The starting design was a 125-residue nanobody modelled against a bacterial EthD domain-containing protein, which it contacted mainly through its third binding loop, CDR3. All structures and changes in binding described here were predicted by computation; none was measured.

Target sequence: MSIKTILGYDIVPGVSEEEYEAWLFDVHAPDLLANPHLDKIVFNKVLRPVTQASGGTADVPEGLTFYRIAEMYYADEEAYQRYLAWFDENPLPKDRGPGGRTAFRFYLVTESTTVTR

Starting nanobody: QVQLQESGGGLVQAGGSLRLSCTTSGFKTSGYVISWFRQAPGEEREFVGAIDGDDGSTYYADSVKGRFTISRDNAKNTFYLQMNSLKTEDTAVYYCAAGFAWFDGYDFPFFYHYWGQGTQVTVSS

In silico complex, binder last:
Amino acid sequence: MSIKTILGYDIVPGVSEEEYEAWLFDVHAPDLLANPHLDKIVFNKVLRPVTQASGGTADVPEGLTFYRIAEMYYADEEAYQRYLAWFDENPLPKDRGPGGRTAFRFYLVTESTTVTR
Amino acid sequence: QVQLQESGGGLVQAGGSLRLSCTTSGFKTSGYVISWFRQAPGEEREFVGAIDGDDGSTYYADSVKGRFTISRDNAKNTFYLQMNSLKTEDTAVYYCAAGFAWFDGYDFPFFYHYWGQGTQVTVSS
């Protein structure tokens, strides 16, 4: 059964959007994708929450605002476990990782079921 | 394969002390953060403290600062939680966890990929 991790995050205060995006796409995503057990990453920029019955947005709760929601794809549970084991043997240097840049809001391991037309 | 095993839980009087152990295997502790969380019945899992496996830096929740201390014994692959001046509010199941140190978010359970089974600590008045 396929595994997807889903995570929401903001940019740490003091880091510009331009600086964050350059790091994310030029450094972090390639470092993650060097792991052969990670199939792909999708970065979803949050456009707007929907908090009103009319579908609009008014006083948006803090819990509904994120800079991005990212999705990381694994073939199955075995692939996810091999992904973890690969980073055990190939740890990233701290200064290349999300520390000091990414403020994670949630990070979920999910099992995916797809329904199509 | 990564394994974490807690031990040392039990019944203790308020004001007393207890030391929990977390024995680790199947990974290099450099590159990881090792942490303690606790969960009382009907409550969410609460951060207690963490130790960075690279530089040994320690971090504590405000509720336990000055009373709890995390240490390690590299020769035994074991991390300790020394709990002093225990209160009835400290009653919980205590878990150790390991997550990649290159993620920075020691107090969030979702950073931790590996968890122990938990050990019960009961503080009686």

Residues are numbered sequentially along each chain, not by an antibody scheme. In CDR3, Phe100, Trp102 and His113 covered a largely helical patch formed by target Leu32, Leu84, Phe87 and Leu92. Binder Phe110 and Phe111 lay on a strand surface made of target Phe104, Phe106 and Tyr107, while binder Phe103 and Asp104 met a target loop at Pro98 and Gly99. In CDR1, Tyr32 made a hydrogen bond to target Asp88, and in CDR2, Asp52 formed a salt bridge with target Lys94. This design was the initial lead, and each variant was built on the current lead and compared with it.

The first variant, Y114F, removed the hydroxyl from a CDR3 tyrosine that only grazed target Leu84 and Asp88. In summary, the prediction was a setback. The variant could not be placed on the target with confidence. The hydroxyl may have had a polar role, but such light contacts did not explain the loss.

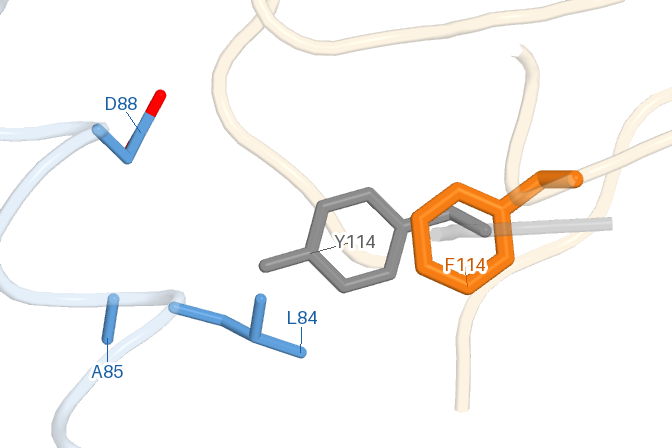
Y114F is shown near target Leu84, Ala85 and Asp88, with the old side chain in gray, the new one in orange and target residues in blue. Here and below, any dashes link polar atoms that lie close in one sampled model; only those that persist from model to model count as bonds in the text.

W102Y changed the tryptophan that rested against target Leu32, Phe87 and Leu92. Applied to the current lead, it yielded a looser predicted binder. No reliable pose emerged. Tyrosine is also aromatic, but its single ring and polar tip probably covered this broad hydrophobic patch less well.

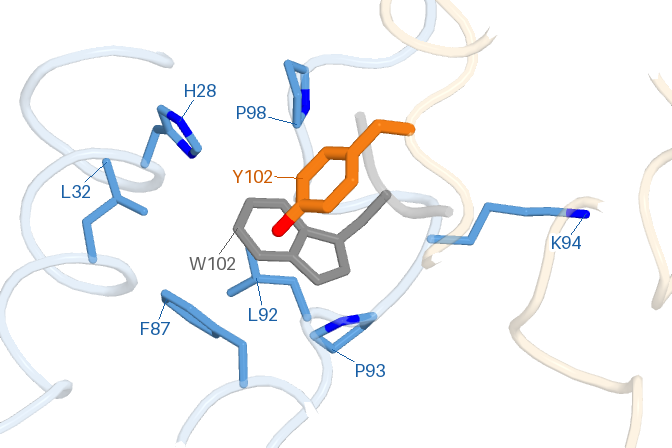
W102Y is shown among target residues including Leu32, Phe87 and Leu92.

A101N put an amide on a CDR3 residue that had been just within reach of target Lys94. The prediction left the binder about as potent as the current lead. Asn101 settled against Lys94, and binder Asp104 gained a hydrogen bond to the backbone of target Gly100. The cost of stripping water from polar groups may have offset these gains, and alanine was kept.

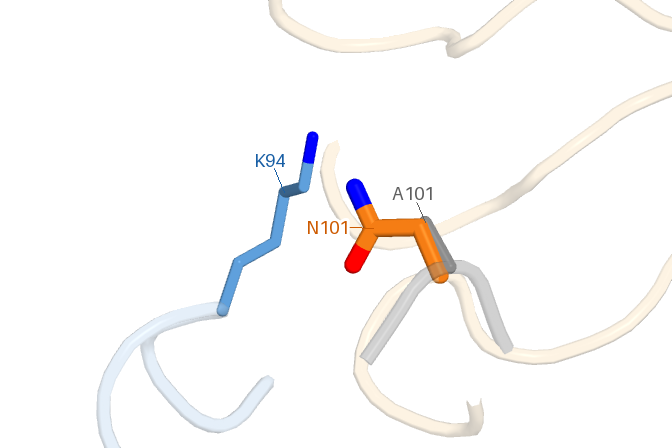
A101N is shown beside target Lys94.

F110R placed a positive charge where a ring had lain across target Phe104, Phe106 and Tyr107. The computed verdict was a setback. The complex had no dependable arrangement, plausibly because this aromatic surface favored a nonpolar partner over a flexible, charged one.

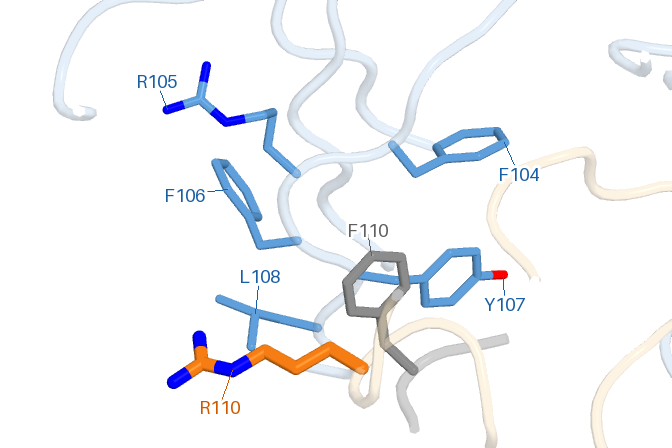
F110R is shown with target residues Phe104 through Leu108.

F111L exchanged the neighboring ring, which touched target Phe104, for a smaller aliphatic side chain. It yielded a tighter binder in the model. Leu111 kept the contact with Phe104 and also reached target Tyr107, suggesting that it fitted the strand surface better than a rigid ring did. This variant became the current lead.

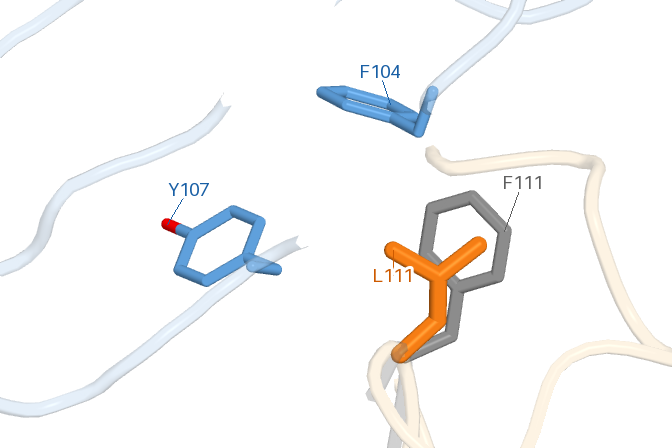
F111L is shown with target Phe104 and Tyr107.

L111V shortened that leucine, the partner of target Phe104 and Tyr107. The mutation was predicted to make the binder far less potent, and no trustworthy pose was found. Valine is a carbon shorter and branches next to the backbone, so it may have lacked reach or altered the loop's shape.

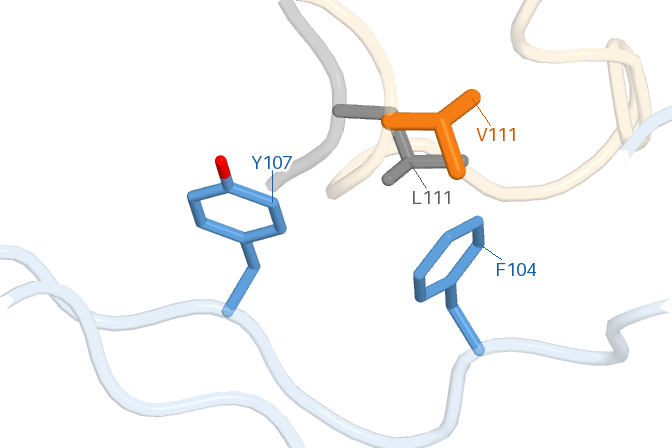
L111V is shown beside target Phe104 and Tyr107.

F110V replaced a ring that, in the current lead, spanned target Phe104, Arg105, Phe106 and Tyr107. The modelled result was a setback. The binder's placement became uncertain, and valine was probably too short to bridge this stretch of strand.

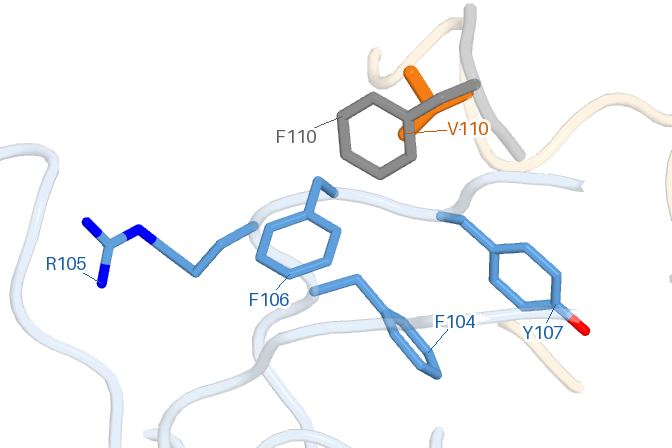
F110V is shown with target Phe104, Arg105, Phe106 and Tyr107.

F108L altered a CDR3 residue that only brushed target Phe104. It yielded a binder expected to hold the target more tightly. Leu108 made the same marginal contact, so the interface offered no clear explanation, although leucine may have suited the loop's own conformation. The mutation joined F111L in the current lead.

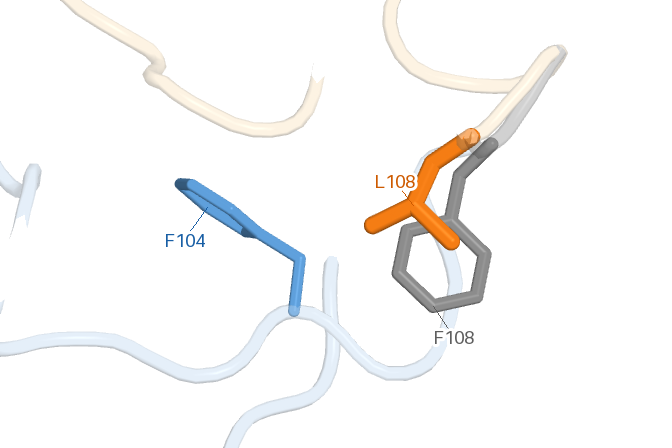
F108L is shown near target Phe104.

The next variant combined G31A and Y32E in CDR1 with F110L in CDR3. Gly31 had skimmed target Pro91, Tyr32 had leaned on target Asp88, and Phe110 had covered target Phe104 through Tyr107. Together, the mutations were predicted to make the binder more potent, and all three were carried forward.

Ala31 now pressed against Asp88 and Pro91, while Glu32 stayed against Asp88 despite the repulsion expected between two negative charges. Leu110 retained Phe104 and Tyr107. Elsewhere, binder Phe103 gained contact with target Pro98, and both it and Leu111 lost Tyr107. The added methyl at position 31 may have helped, and leucine seemed long enough for position 110, but no single mutation could be given the credit.

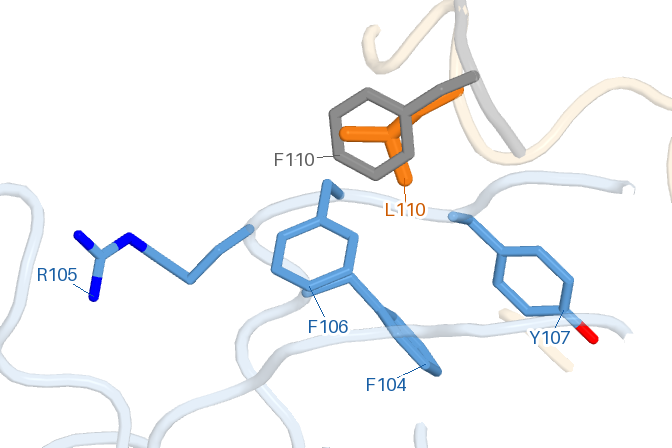
F110L is shown against target Phe104, Arg105, Phe106 and Tyr107.

H113W enlarged a CDR3 residue that sat against target Leu84. In short, it was a large predicted setback. The variant had no convincing pose, perhaps because a site that accommodated histidine's small ring had no room for an indole.

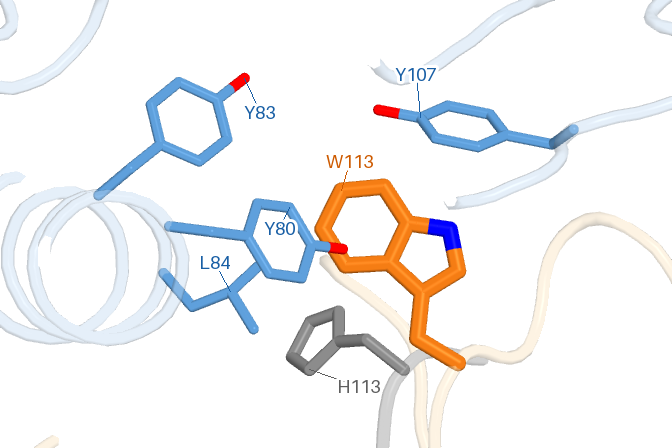
H113W is shown with target Tyr80, Tyr83, Leu84 and Tyr107.

F100K substituted lysine for the ring lying on the target's helical Leu84 and Phe87. It yielded a much looser binder in the computation, with no well-defined placement. Lysine probably gave up close hydrophobic packing while bringing a charge onto a nonpolar surface.

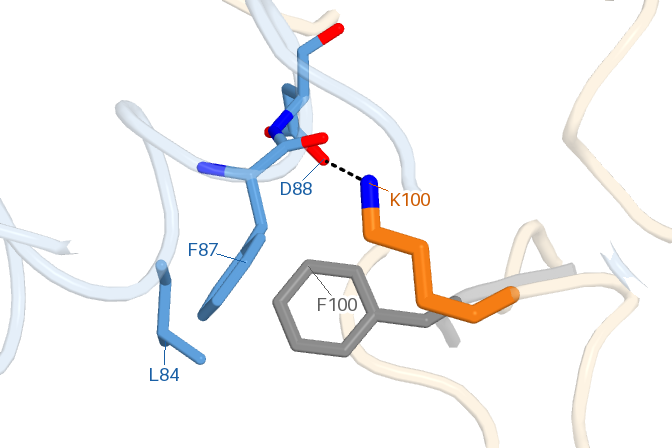
F100K is shown near target Leu84, Phe87 and Asp88.

W102Y was then made in the current lead, where the tryptophan touched target Pro91 and Pro98 as well as Leu32, Phe87 and Leu92. The binder was predicted to be far less potent. Again its position could not be established. The penalty was larger than before, possibly because more of the interface now depended on the indole.

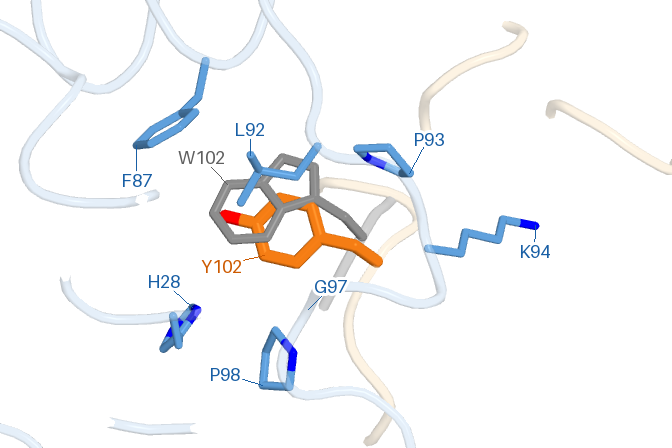
W102Y is shown among target residues including Phe87, Leu92 and Pro98.

L110G removed the side chain that contacted target Phe104 and Tyr107. The prediction amounted to a major setback. Gly110 scarcely reached Tyr107. Binder Phe103 and Leu111 picked up Tyr107 and Leu108 closed onto Phe104, but Lys28, Ala31 and Glu32 in CDR1 all lost their packing against target Asp88. The gap and added flexibility may have shifted the whole binder, so that a change in one loop cost contacts in another.

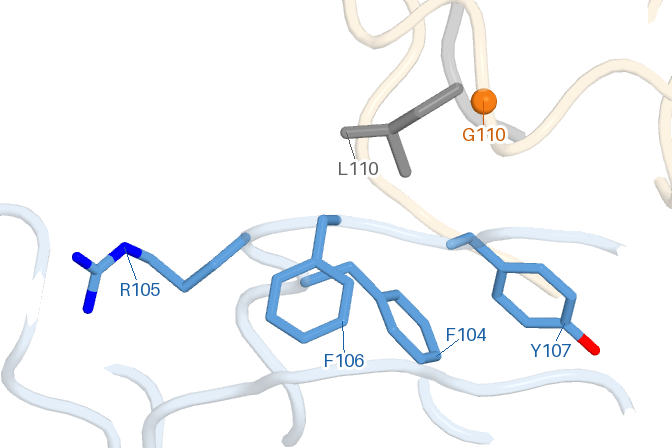
L110G is shown with target residues Phe104 through Tyr107.

D55Q, W102V and L111Y came together. Asp55 in CDR2 had lightly touched target Lys94, Trp102 had covered the patch around target Phe87 and Leu92, and Leu111 had rested on target Phe104. The combination yielded a far looser predicted binder, for which no credible pose was obtained. Loss of the indole was a reasonable suspect given the W102Y results, but the three effects could not be separated.

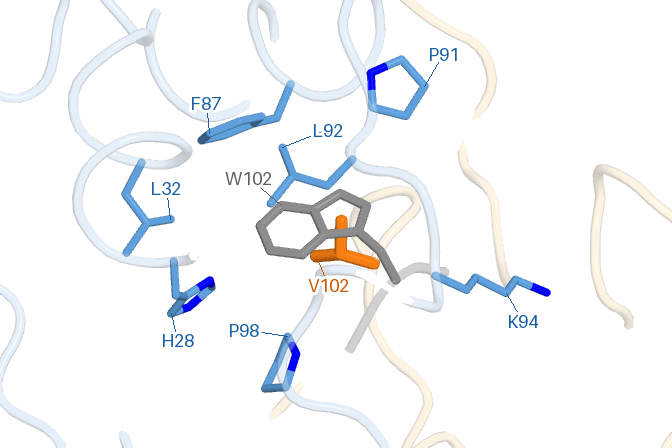
W102V is shown overlaid on the earlier design's pose, with target residues including Leu32, Phe87, Leu92 and Pro98.

Another variant joined F100L, D104N and Y114W. Phe100 had contacted target Leu84 and Phe87, Asp104 had met target Gly99, and Tyr114 by now lay against Leu84. The set was expected to leave the binder much less potent. Leu100 kept only Phe87, whereas Asn104 and Trp114 preserved their predecessors' contacts. Binder Lys28 gained a backbone hydrogen bond to target Asp88 and packing with target Glu89, Trp102 traded target Pro91 for His28, and Ala31 lost Asp88. Poorer coverage of Leu84 or the loss of tyrosine at 114 may have contributed, although this variant isolated neither.

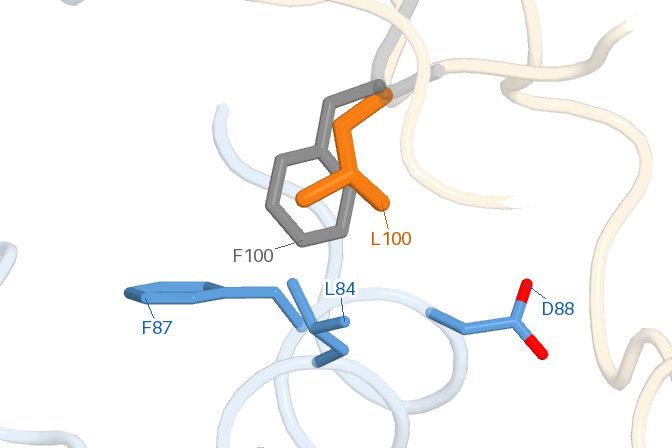
F100L is shown with target Leu84, Phe87 and Asp88.

Y114F was revisited now that the tyrosine sat against target Leu84. The computed outcome was a large setback. Phe114 still touched Leu84, and binder Lys28 exchanged its packing against target Asp88 for a backbone hydrogen bond. These small shifts did not account for the size of the loss, but both Y114F variants suggested that the hydroxyl mattered.

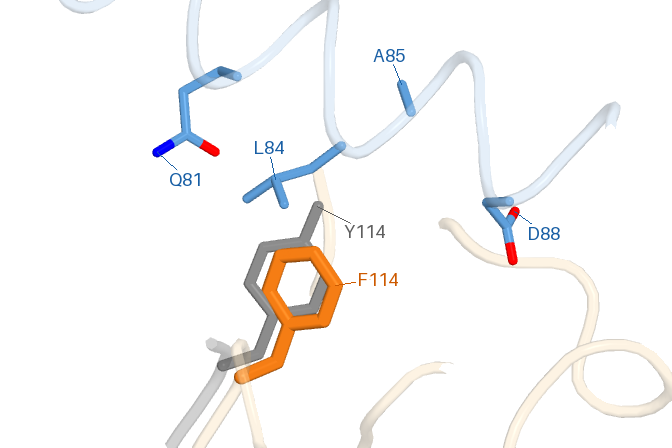
Y114F is shown near target Gln81, Leu84, Ala85 and Asp88.

L111I swapped the leucine on target Phe104 for its isomer. It yielded a looser binder in the model. Ile111 made only glancing contact with Phe104, and binder Trp102 lost target Leu32, although binder Asp104 gained a hydrogen bond to the backbone of target Gly100. Isoleucine matches leucine in size but branches like valine, which pointed to shape as the problem.

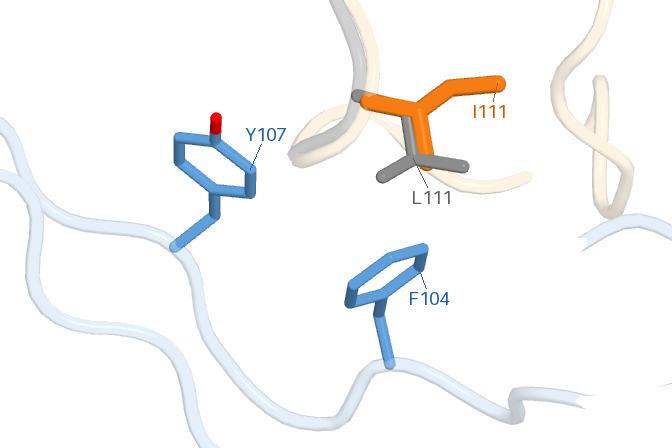
L111I is shown beside target Phe104 and Tyr107.

Y114P put proline in place of the tyrosine resting on target Leu84. It was predicted to render the binder far less potent, and the pose was left unresolved. Proline removes the aromatic ring and a backbone hydrogen-bond donor while restricting the main chain, so it may have distorted the base of CDR3.

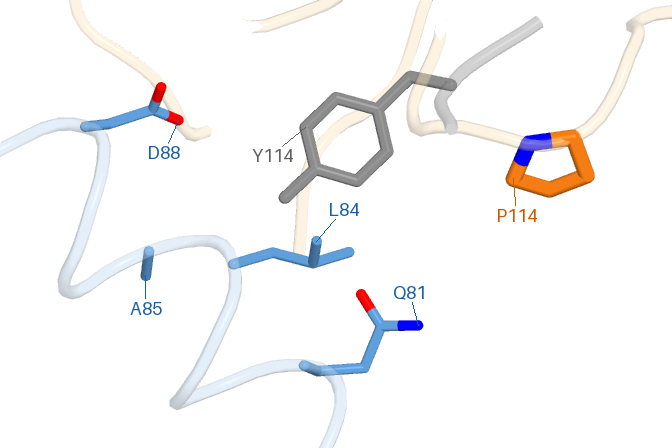
Y114P is shown overlaid on the earlier design's pose, with target Gln81, Leu84, Ala85 and Asp88.

The best design overall carried G31A, Y32E, F108L, F110L and F111L. It was predicted to bind far better than the starting nanobody, and its interface was modelled with confidence.

Final nanobody: QVQLQESGGGLVQAGGSLRLSCTTSGFKTSAEVISWFRQAPGEEREFVGAIDGDDGSTYYADSVKGRFTISRDNAKNTFYLQMNSLKTEDTAVYYCAAGFAWFDGYDLPLLYHYWGQGTQVTVSS

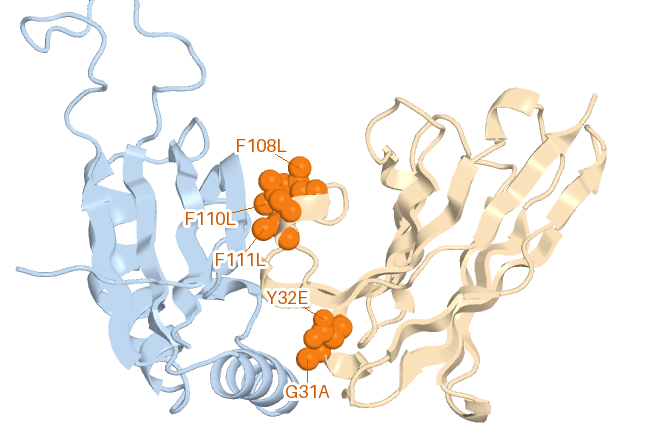
The whole final complex is shown with the target in pale blue, the binder in pale orange and the side chains that differ from the start as orange spheres.

Taken together, the predictions favored a binder that covered two hydrophobic areas with different kinds of side chain. The helical patch and adjoining loops suited large aromatics: binder Phe100 on target Leu84 and Phe87, and binder Trp102 among target Leu32, Phe87, Pro91, Leu92 and Pro98. Beside Leu84, the preferred binder residues were a compact histidine at 113 and a tyrosine, hydroxyl included, at 114. The strand surface around target Phe104 and Tyr107 favored leucine over phenylalanine at binder positions 108 and 111, and accepted either at 110.

Around this core, binder Phe103 and Asp104 met target Pro98 and Gly99, binder Ala31 touched target Asp88 and Pro91, and binder Lys28 and Asp52 formed salt bridges with target Glu89 and Lys94, respectively. Binder Glu32 was tolerated beside Asp88, with no evidence that it helped by itself. The predictions argued against positive charge at binder positions 100 and 110, a smaller residue at 102, very short side chains at 110, branching next to the backbone at 111, added bulk at 113 and replacement of Tyr114.